A binder for this site on a bacterial putative pre-16S rRNA nuclease faced a mixed chemical problem: covering exposed, greasy helical surface while accommodating the charged and polar groups around it. Nothing was measured in a lab; every structure and outcome here was computed.

Target: MPCRKLGGGILPGDHRRKGSMGRVMGLDVGTKTIGIAISDPDQRLASPIQTLSRRSVRIDTARLQALADERGIAAVVVGMPFELDGSEGRSARLARQVGEALGELTGLPIRYVDERYSSVEAERQLIAVDMSRRRRRQVIDQAAAVLILQSYLDYPEIADGV

Starting binder, 71 residues: MKIEEIKKKKFSPKEFKKNYKAWKKSAKEQGTSEETLLLIFFVFLIKKYKKYGVKKSSKEILKIALSISKE

Co-folded model of the target and the binder:
Amino acid sequence: MPCRKLGGGILPGDHRRKGSMGRVMGLDVGTKTIGIAISDPDQRLASPIQTLSRRSVRIDTARLQALADERGIAAVVVGMPFELDGSEGRSARLARQVGEALGELTGLPIRYVDERYSSVEAERQLIAVDMSRRRRRQVIDQAAAVLILQSYLDYPEIADGV
Amino acid sequence: MKIEEIKKKKFSPKEFKKNYKAWKKSAKEQGTSEETLLLIFFVFLIKKYKKYGVKKSSKEILKIALSISKE
């Protein structure tokens, strides 16, 4: 351990500095793809990064772990597409499965944010500009991931952390 | 930050420009084309307006996105 700065040395107070909190990674987990967003180290602004094609939970979480290590990720936020009645349907269970596996693999805190909303209007607009189905998915997934992450950064109280 | 503060502080042109500027830096590193980034931003705004119940048509949102992208 590095030297201590006060009479007691390096204490819990060092982790209180906001500028050293590390980045947060936001995830939009689907059946075929995972949209990824990452924040700056001060956790103020979310940016879209990429969309991953799903392989398996094991492979996907290993890829997410590698990205998290590379970017200095300190926490992960996962969108939960709950059913309208608040229950977990198939999509929500898939998101939780990835989040839990990633948390076990990395030891990172995983937070979950309610994401019950339709992409119908966004899909309609992209169709209107003649965008392919594959391209539309990539655009929508990254936009969703950024919104999930930015919403958490703006209003952390929305998360039901595990 | 309360919902009302988010609507006031996080829906301004200044805040949108700050977001998009940060995205352009990341997009350059990722190889994301400016056209693709603009489309992601457009969809992000559509979803954001809907999420927080701030009524705005998709055409108005496109104009906002285009305005922000011009710098």

The binder laid its third helix against target residues including Val139, Ala143 and Leu147, while its second helix met the target strand around Pro48. Each step made one or more swaps in the best design so far.

## Step 1: Ser26Leu

Ser26Leu was a large predicted setback. The binder's Ser26, in helix 2, had grazed the target's Ser47, Pro48 and Ile49. With leucine, the binder could not be placed reliably, perhaps because a bulkier side chain did not fit beside that strand.

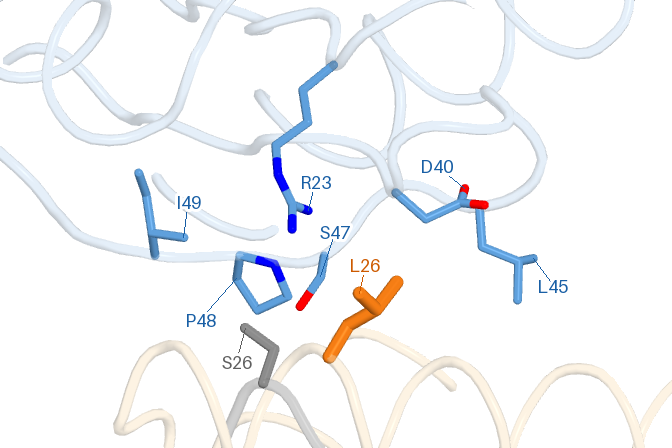
Ser26Leu near the target's Ser47, Pro48 and Ile49, with the old side chain gray, the new one orange and target residues blue. The close-ups each come from a single predicted structure, whose polar contacts are dashed; some don't hold up in repeat predictions, and the text doesn't count them.

## Step 2: Lys10Arg

With Lys10Arg, the complex was predicted to form far less readily. This binder loop position kept its salt bridge to the target's Asp154, but its packing moved from Asp154 to Tyr155, which it also hydrogen-bonded. The binder's Ile6 lost contact with that tyrosine. These changes hardly explained so large a drop.

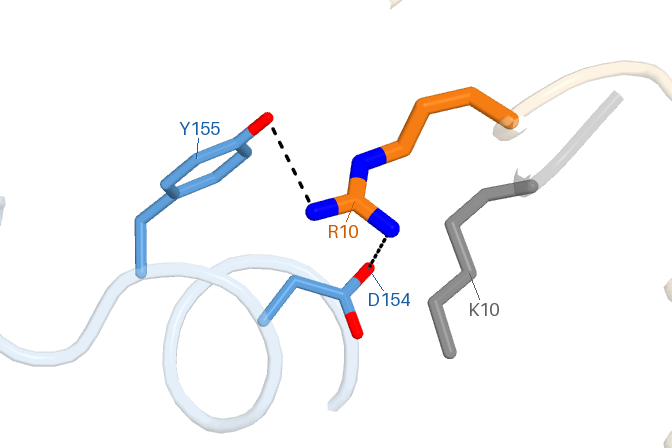
Lys10Arg beside the target's Asp154 and Tyr155.

## Step 3: Lys10Phe, Ser33Met, Ile46Phe

Lys10Phe, Ser33Met and Ile46Phe left the modelled hold much looser, with no dependable arrangement. Phenylalanine could not replace the salt bridge to the target's Asp154, and a ring at binder position 46 may have crowded the target's Glu121 and Gln125. The binder's Ser33 had made no lasting contact.

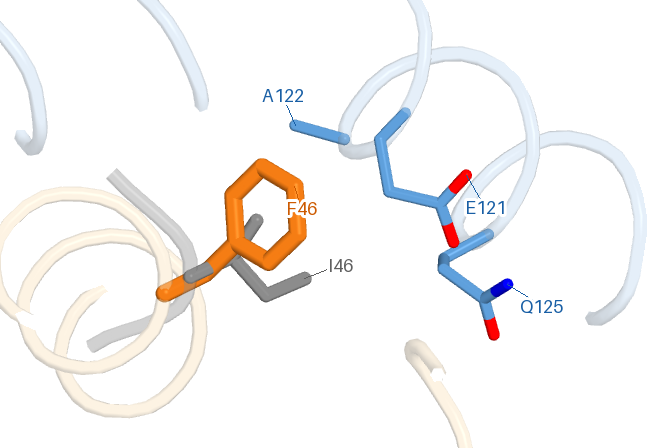
Ile46Phe laid onto the earlier design's pose, near the target's Glu121, Ala122 and Gln125.

## Step 4: Leu37Phe, Leu39Met, Ile40Met

Leu37Phe, Leu39Met and Ile40Met, all in helix 3, amounted to a major predicted setback. The binder's Leu37 had brushed the target's Pro48, Leu39 had rested on Met131 and Val139, and Ile40 had nestled among Pro48, Val139, Gln142 and Ala143. The variant stayed greasy yet had no trustworthy placement, suggesting that shape mattered too.

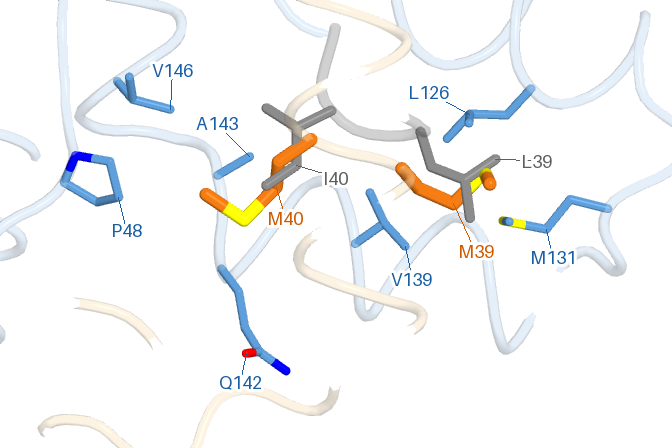
Ile40Met and Leu39Met near the target's Pro48, Met131, Val139 and Ala143.

## Step 5: Lys10Met, Glu15Asp, Ile40Val

Given Lys10Met, Glu15Asp and Ile40Val, the complex was expected to form much less readily, and its geometry became uncertain. The swaps removed the charge facing the target's Asp154, shortened a side chain skimming Leu45, and trimmed the one against Pro48 and Val139. Their effects could not be separated.

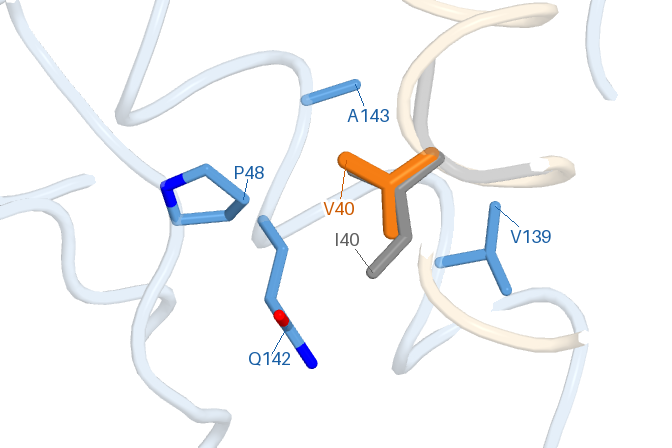
Ile40Val among the target's Pro48, Val139, Gln142 and Ala143.

## Step 6: Ala22Val, Ser26Thr, Phe44Val

Ala22Val, Ser26Thr and Phe44Val greatly loosened the predicted grip. The binder's Phe44 had covered the target's Val146 and Leu147, whereas valine only grazed Val146. Binder position 22 lost its faint contacts, and Thr26 stayed marginal. The whole binder shifted, breaking the salt bridge to the target's Asp154. Losing the ring was a plausible, unproven cause.

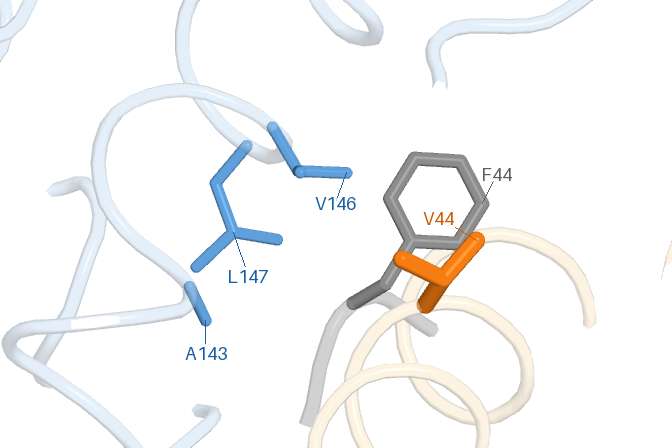
Phe44Val beside the target's Ala143, Val146 and Leu147.

## Step 7: Met1Glu, Ala22Leu, Phe44Ala

The prediction for Met1Glu, Ala22Leu and Phe44Ala was a severe setback, with no credible docking. Alanine removed the ring covering the target's Val146 and Leu147. The other swaps put an acid near the target's Glu157 and bulk near Leu45 and Ser47; either might have contributed.

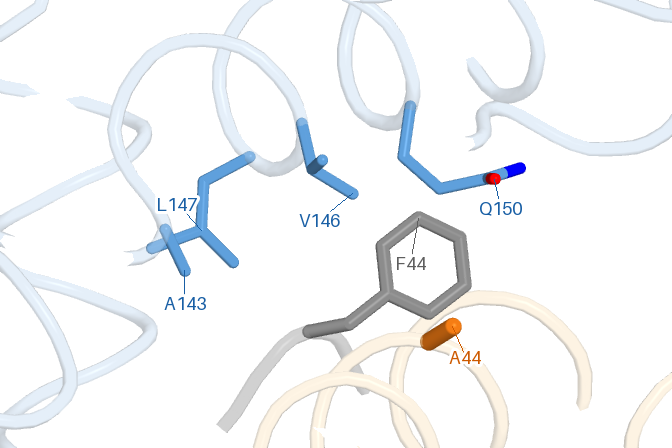
Phe44Ala near the target's Val146, Leu147 and Gln150.

## Step 8: Thr32Ile

With Thr32Ile, the complex was predicted to form more readily. Threonine, in the loop before binder helix 3, had made no persistent contact. Isoleucine lightly touched the target's Pro48, Ile49 and Gln142, probably extending the nonpolar interface. This swap was carried forward.

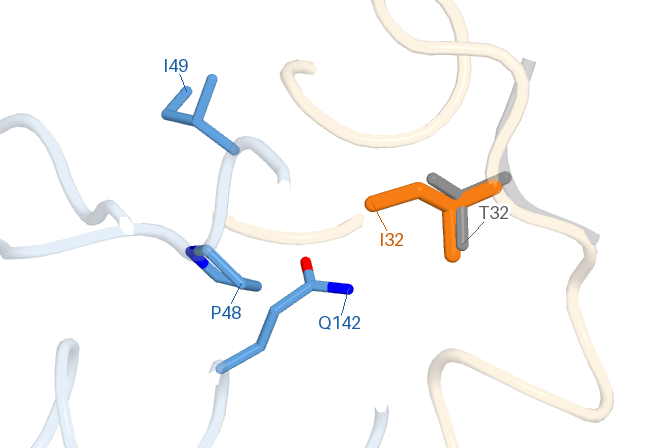
Thr32Ile beside the target's Pro48, Ile49 and Gln142.

## Step 9: Leu39Tyr

Leu39Tyr left the computed hold far looser than in the best design so far. Tyrosine kept leucine's contacts with the target's Met131 and Val139 and added Leu126. Other contacts rearranged, with the binder's Phe44 leaving the target's Val146 and Ile46 leaving Glu121. The hydroxyl may have suited this greasy patch poorly.

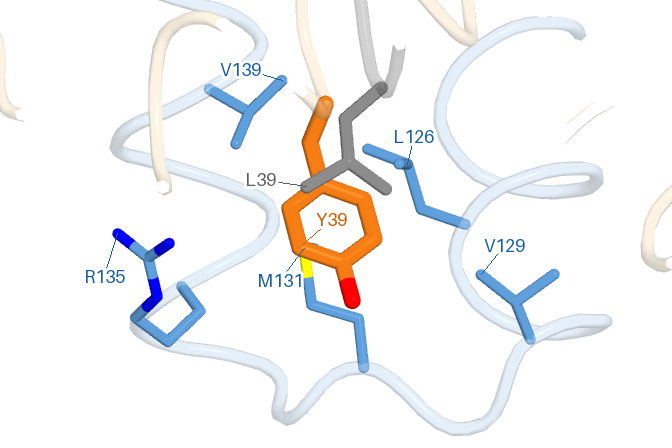
Leu39Tyr near the target's Leu126, Val129, Met131 and Val139.

## Step 10: Gln30Asn, Thr36Met, Leu39Phe

Gln30Asn, Thr36Met and Leu39Phe together were a predicted improvement. The binder's Asn30, in helix 2, stayed against the target's Ile49 and added a hydrogen bond to Arg71. Met36 traded threonine's hydrogen bond to the target's Arg135 for packing against Arg135 and Val139. Phe39 extended leucine's reach to the target's Leu126 and Val129, without a hydroxyl. No single swap could claim the credit, and all three were carried forward.

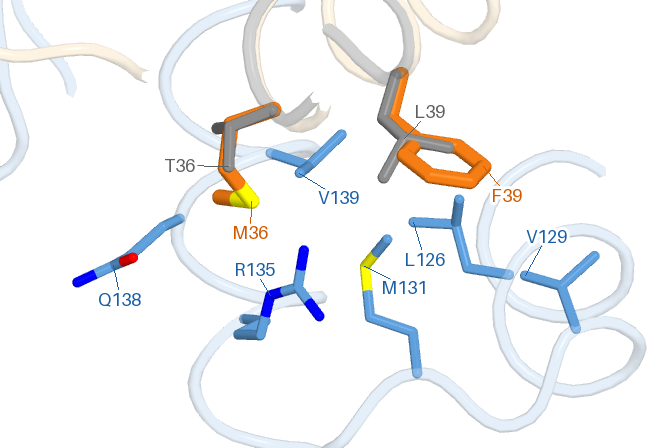
Leu39Phe and Thr36Met near the target's Leu126, Val129, Met131, Arg135 and Val139.

## Step 11: Ala22Gln

After Ala22Gln, the complex was expected to form about as readily. Alanine, in helix 2, had skimmed the target's Leu45 and Ser47, while glutamine leaned on Leu45. That contact apparently added little, and alanine stayed.

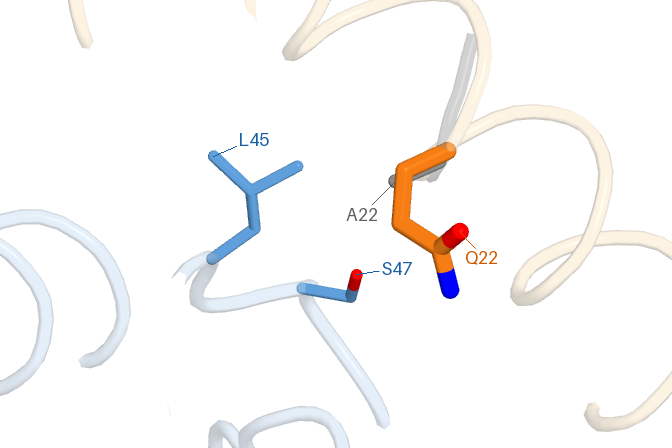
Ala22Gln beside the target's Leu45 and Ser47.

## Step 12: Phe39Trp

Phe39Trp left the predicted hold essentially as it was. Both rings covered the target's Leu126, Val129, Met131 and Val139, although the binder's Ile46 now lost contact with the target's Gln125. The patch seemed to accept extra bulk without rewarding it, so phenylalanine remained.

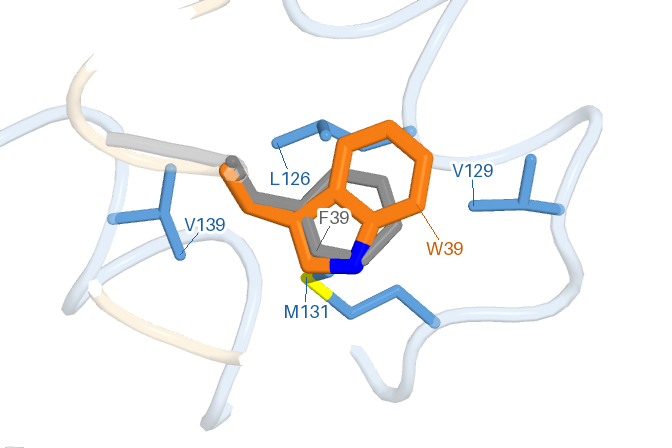
Phe39Trp among the target's Leu126, Val129, Met131 and Val139.

## Step 13: Phe39Met

Phe39Met came out as a neutral change in the prediction, and was not kept. Methionine retained the target's Met131 and Val139 but gave up Leu126 and Val129. A ring thus appeared optional here, a warning against crediting the gain in step 10 to phenylalanine's wider reach.

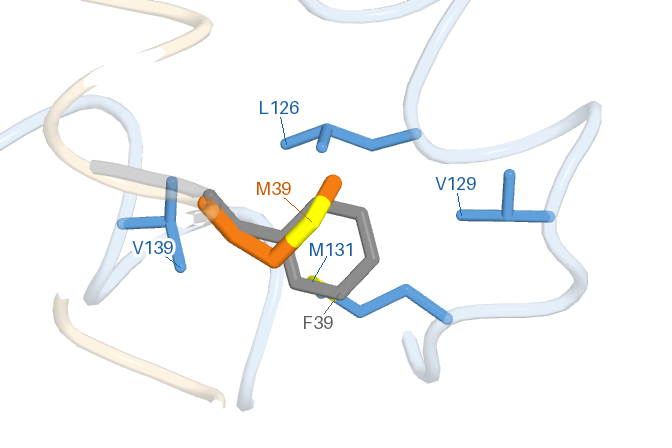
Phe39Met near the target's Leu126, Val129, Met131 and Val139.

## Step 14: Phe42Leu, Phe44Met, Lys47Arg

With Phe42Leu, Phe44Met and Lys47Arg, the modelled complex formed far less readily. In binder helix 3, Leu42 only brushed the target's Gln125, where the ring had rested, and Met44 kept Leu147 but lost Val146. Arg47 abandoned lysine's hydrogen bond to the target's Ser119 and its contact with Ala144, lying against Tyr117 and Leu147 instead. These losses may have added up.

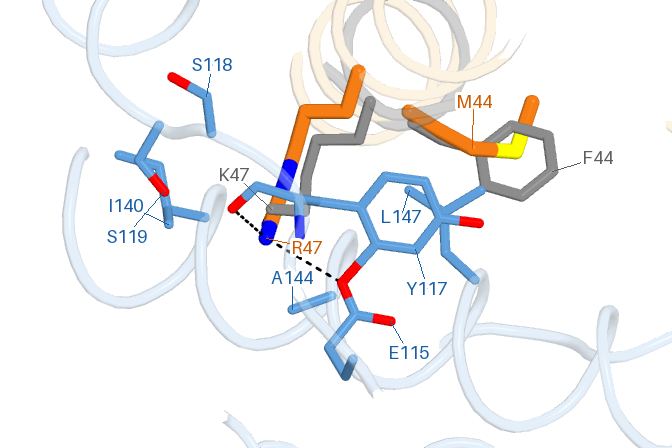
Lys47Arg and Phe44Met near the target's Tyr117, Ser119, Ala144 and Leu147.

## Step 15: Ile3Val, Glu35Asp, Lys47Pro

Ile3Val, Glu35Asp and Lys47Pro left the expected hold much looser and the binder's position unresolved. They shortened the side chain against the target's Tyr155, shortened the acid paired with Arg135, and removed the hydrogen-bond donor to Ser119. Proline, lacking a backbone NH, may also have disrupted binder helix 3.

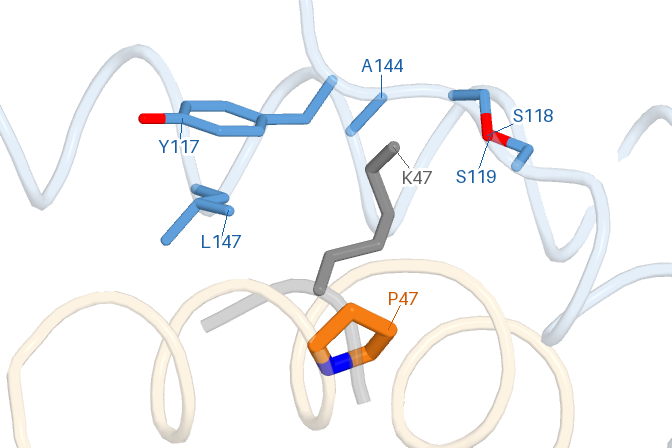
Lys47Pro laid onto the earlier design's pose, near the target's Ser119, Ala144 and Leu147.

## Step 16: Ala22Ser, Glu35Tyr, Phe42Tyr

Ala22Ser, Glu35Tyr and Phe42Tyr were a large computed setback, yielding no reliable complex. Tyrosine at binder position 35 could not form glutamate's salt bridge with the target's Arg135. The other swaps added hydroxyls near the target's Leu45 and Gln125, so blame remained unassigned.

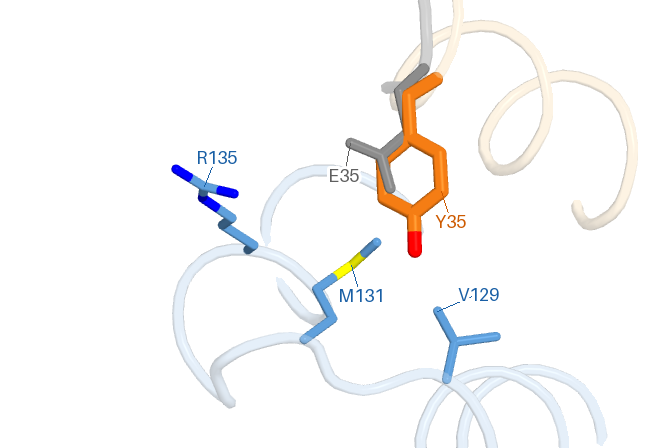
Glu35Tyr near the target's Val129, Met131 and Arg135.

## Step 17: Lys48Ile

With Lys48Ile, the complex was predicted to form less readily. Both side chains, in binder helix 3, lay against the target's Leu147. Among other rearrangements, the binder's Lys51 left that leucine and Ser26 lost a hydrogen bond to the backbone of the target's Pro48. Lysine's charge may have suited the target's nearby Asp154, although no salt bridge appeared.

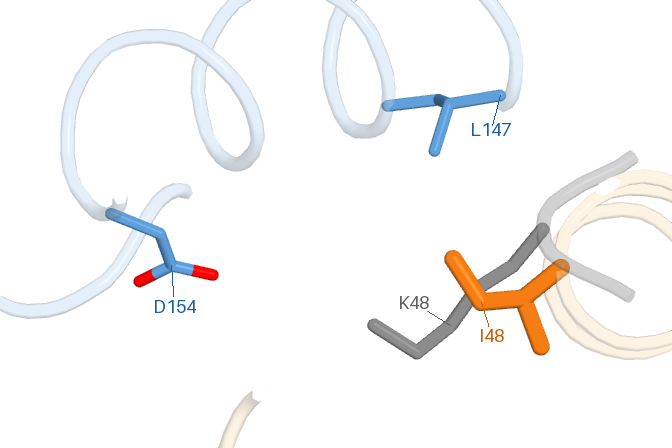
Lys48Ile beside the target's Leu147 and Asp154.

## What the predictions favor

The best design came from step 10 and carried Gln30Asn, Thr32Ile, Thr36Met and Leu39Phe. It was predicted to bind far better than the start, with a confidently modelled interface.

Final binder: MKIEEIKKKKFSPKEFKKNYKAWKKSAKENGISEEMLLFIFFVFLIKKYKKYGVKKSSKEILKIALSISKE

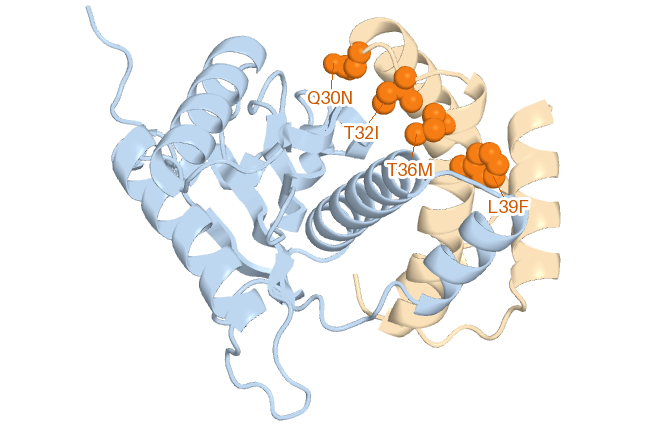
The final complex, with the target pale blue, the binder pale orange and side chains that differ from the start as orange spheres.

The predictions favored a nonpolar core on binder helix 3, with Ile40 and Val43 against the target's Val139 and Ala143, Phe44 over Val146 and Leu147, and phenylalanine, tryptophan or methionine at position 39. Binder Ile32 and Met36 extended that surface, and Trp23 lay against the target's Pro48.

Around the core, the favored design paired binder Lys10 with target Asp154, Glu35 with Arg135, Lys47 with Ser119, and Asn30 with Arg71. Support for Ile40, Phe44 and these polar pairs, apart from Lys10, came only from combined swaps, while Trp23 and Val43 were never varied.

The clearest things to avoid, according to the predictions, were leucine at binder position 26, arginine at 10, tyrosine at 39 and, less severely, isoleucine at 48.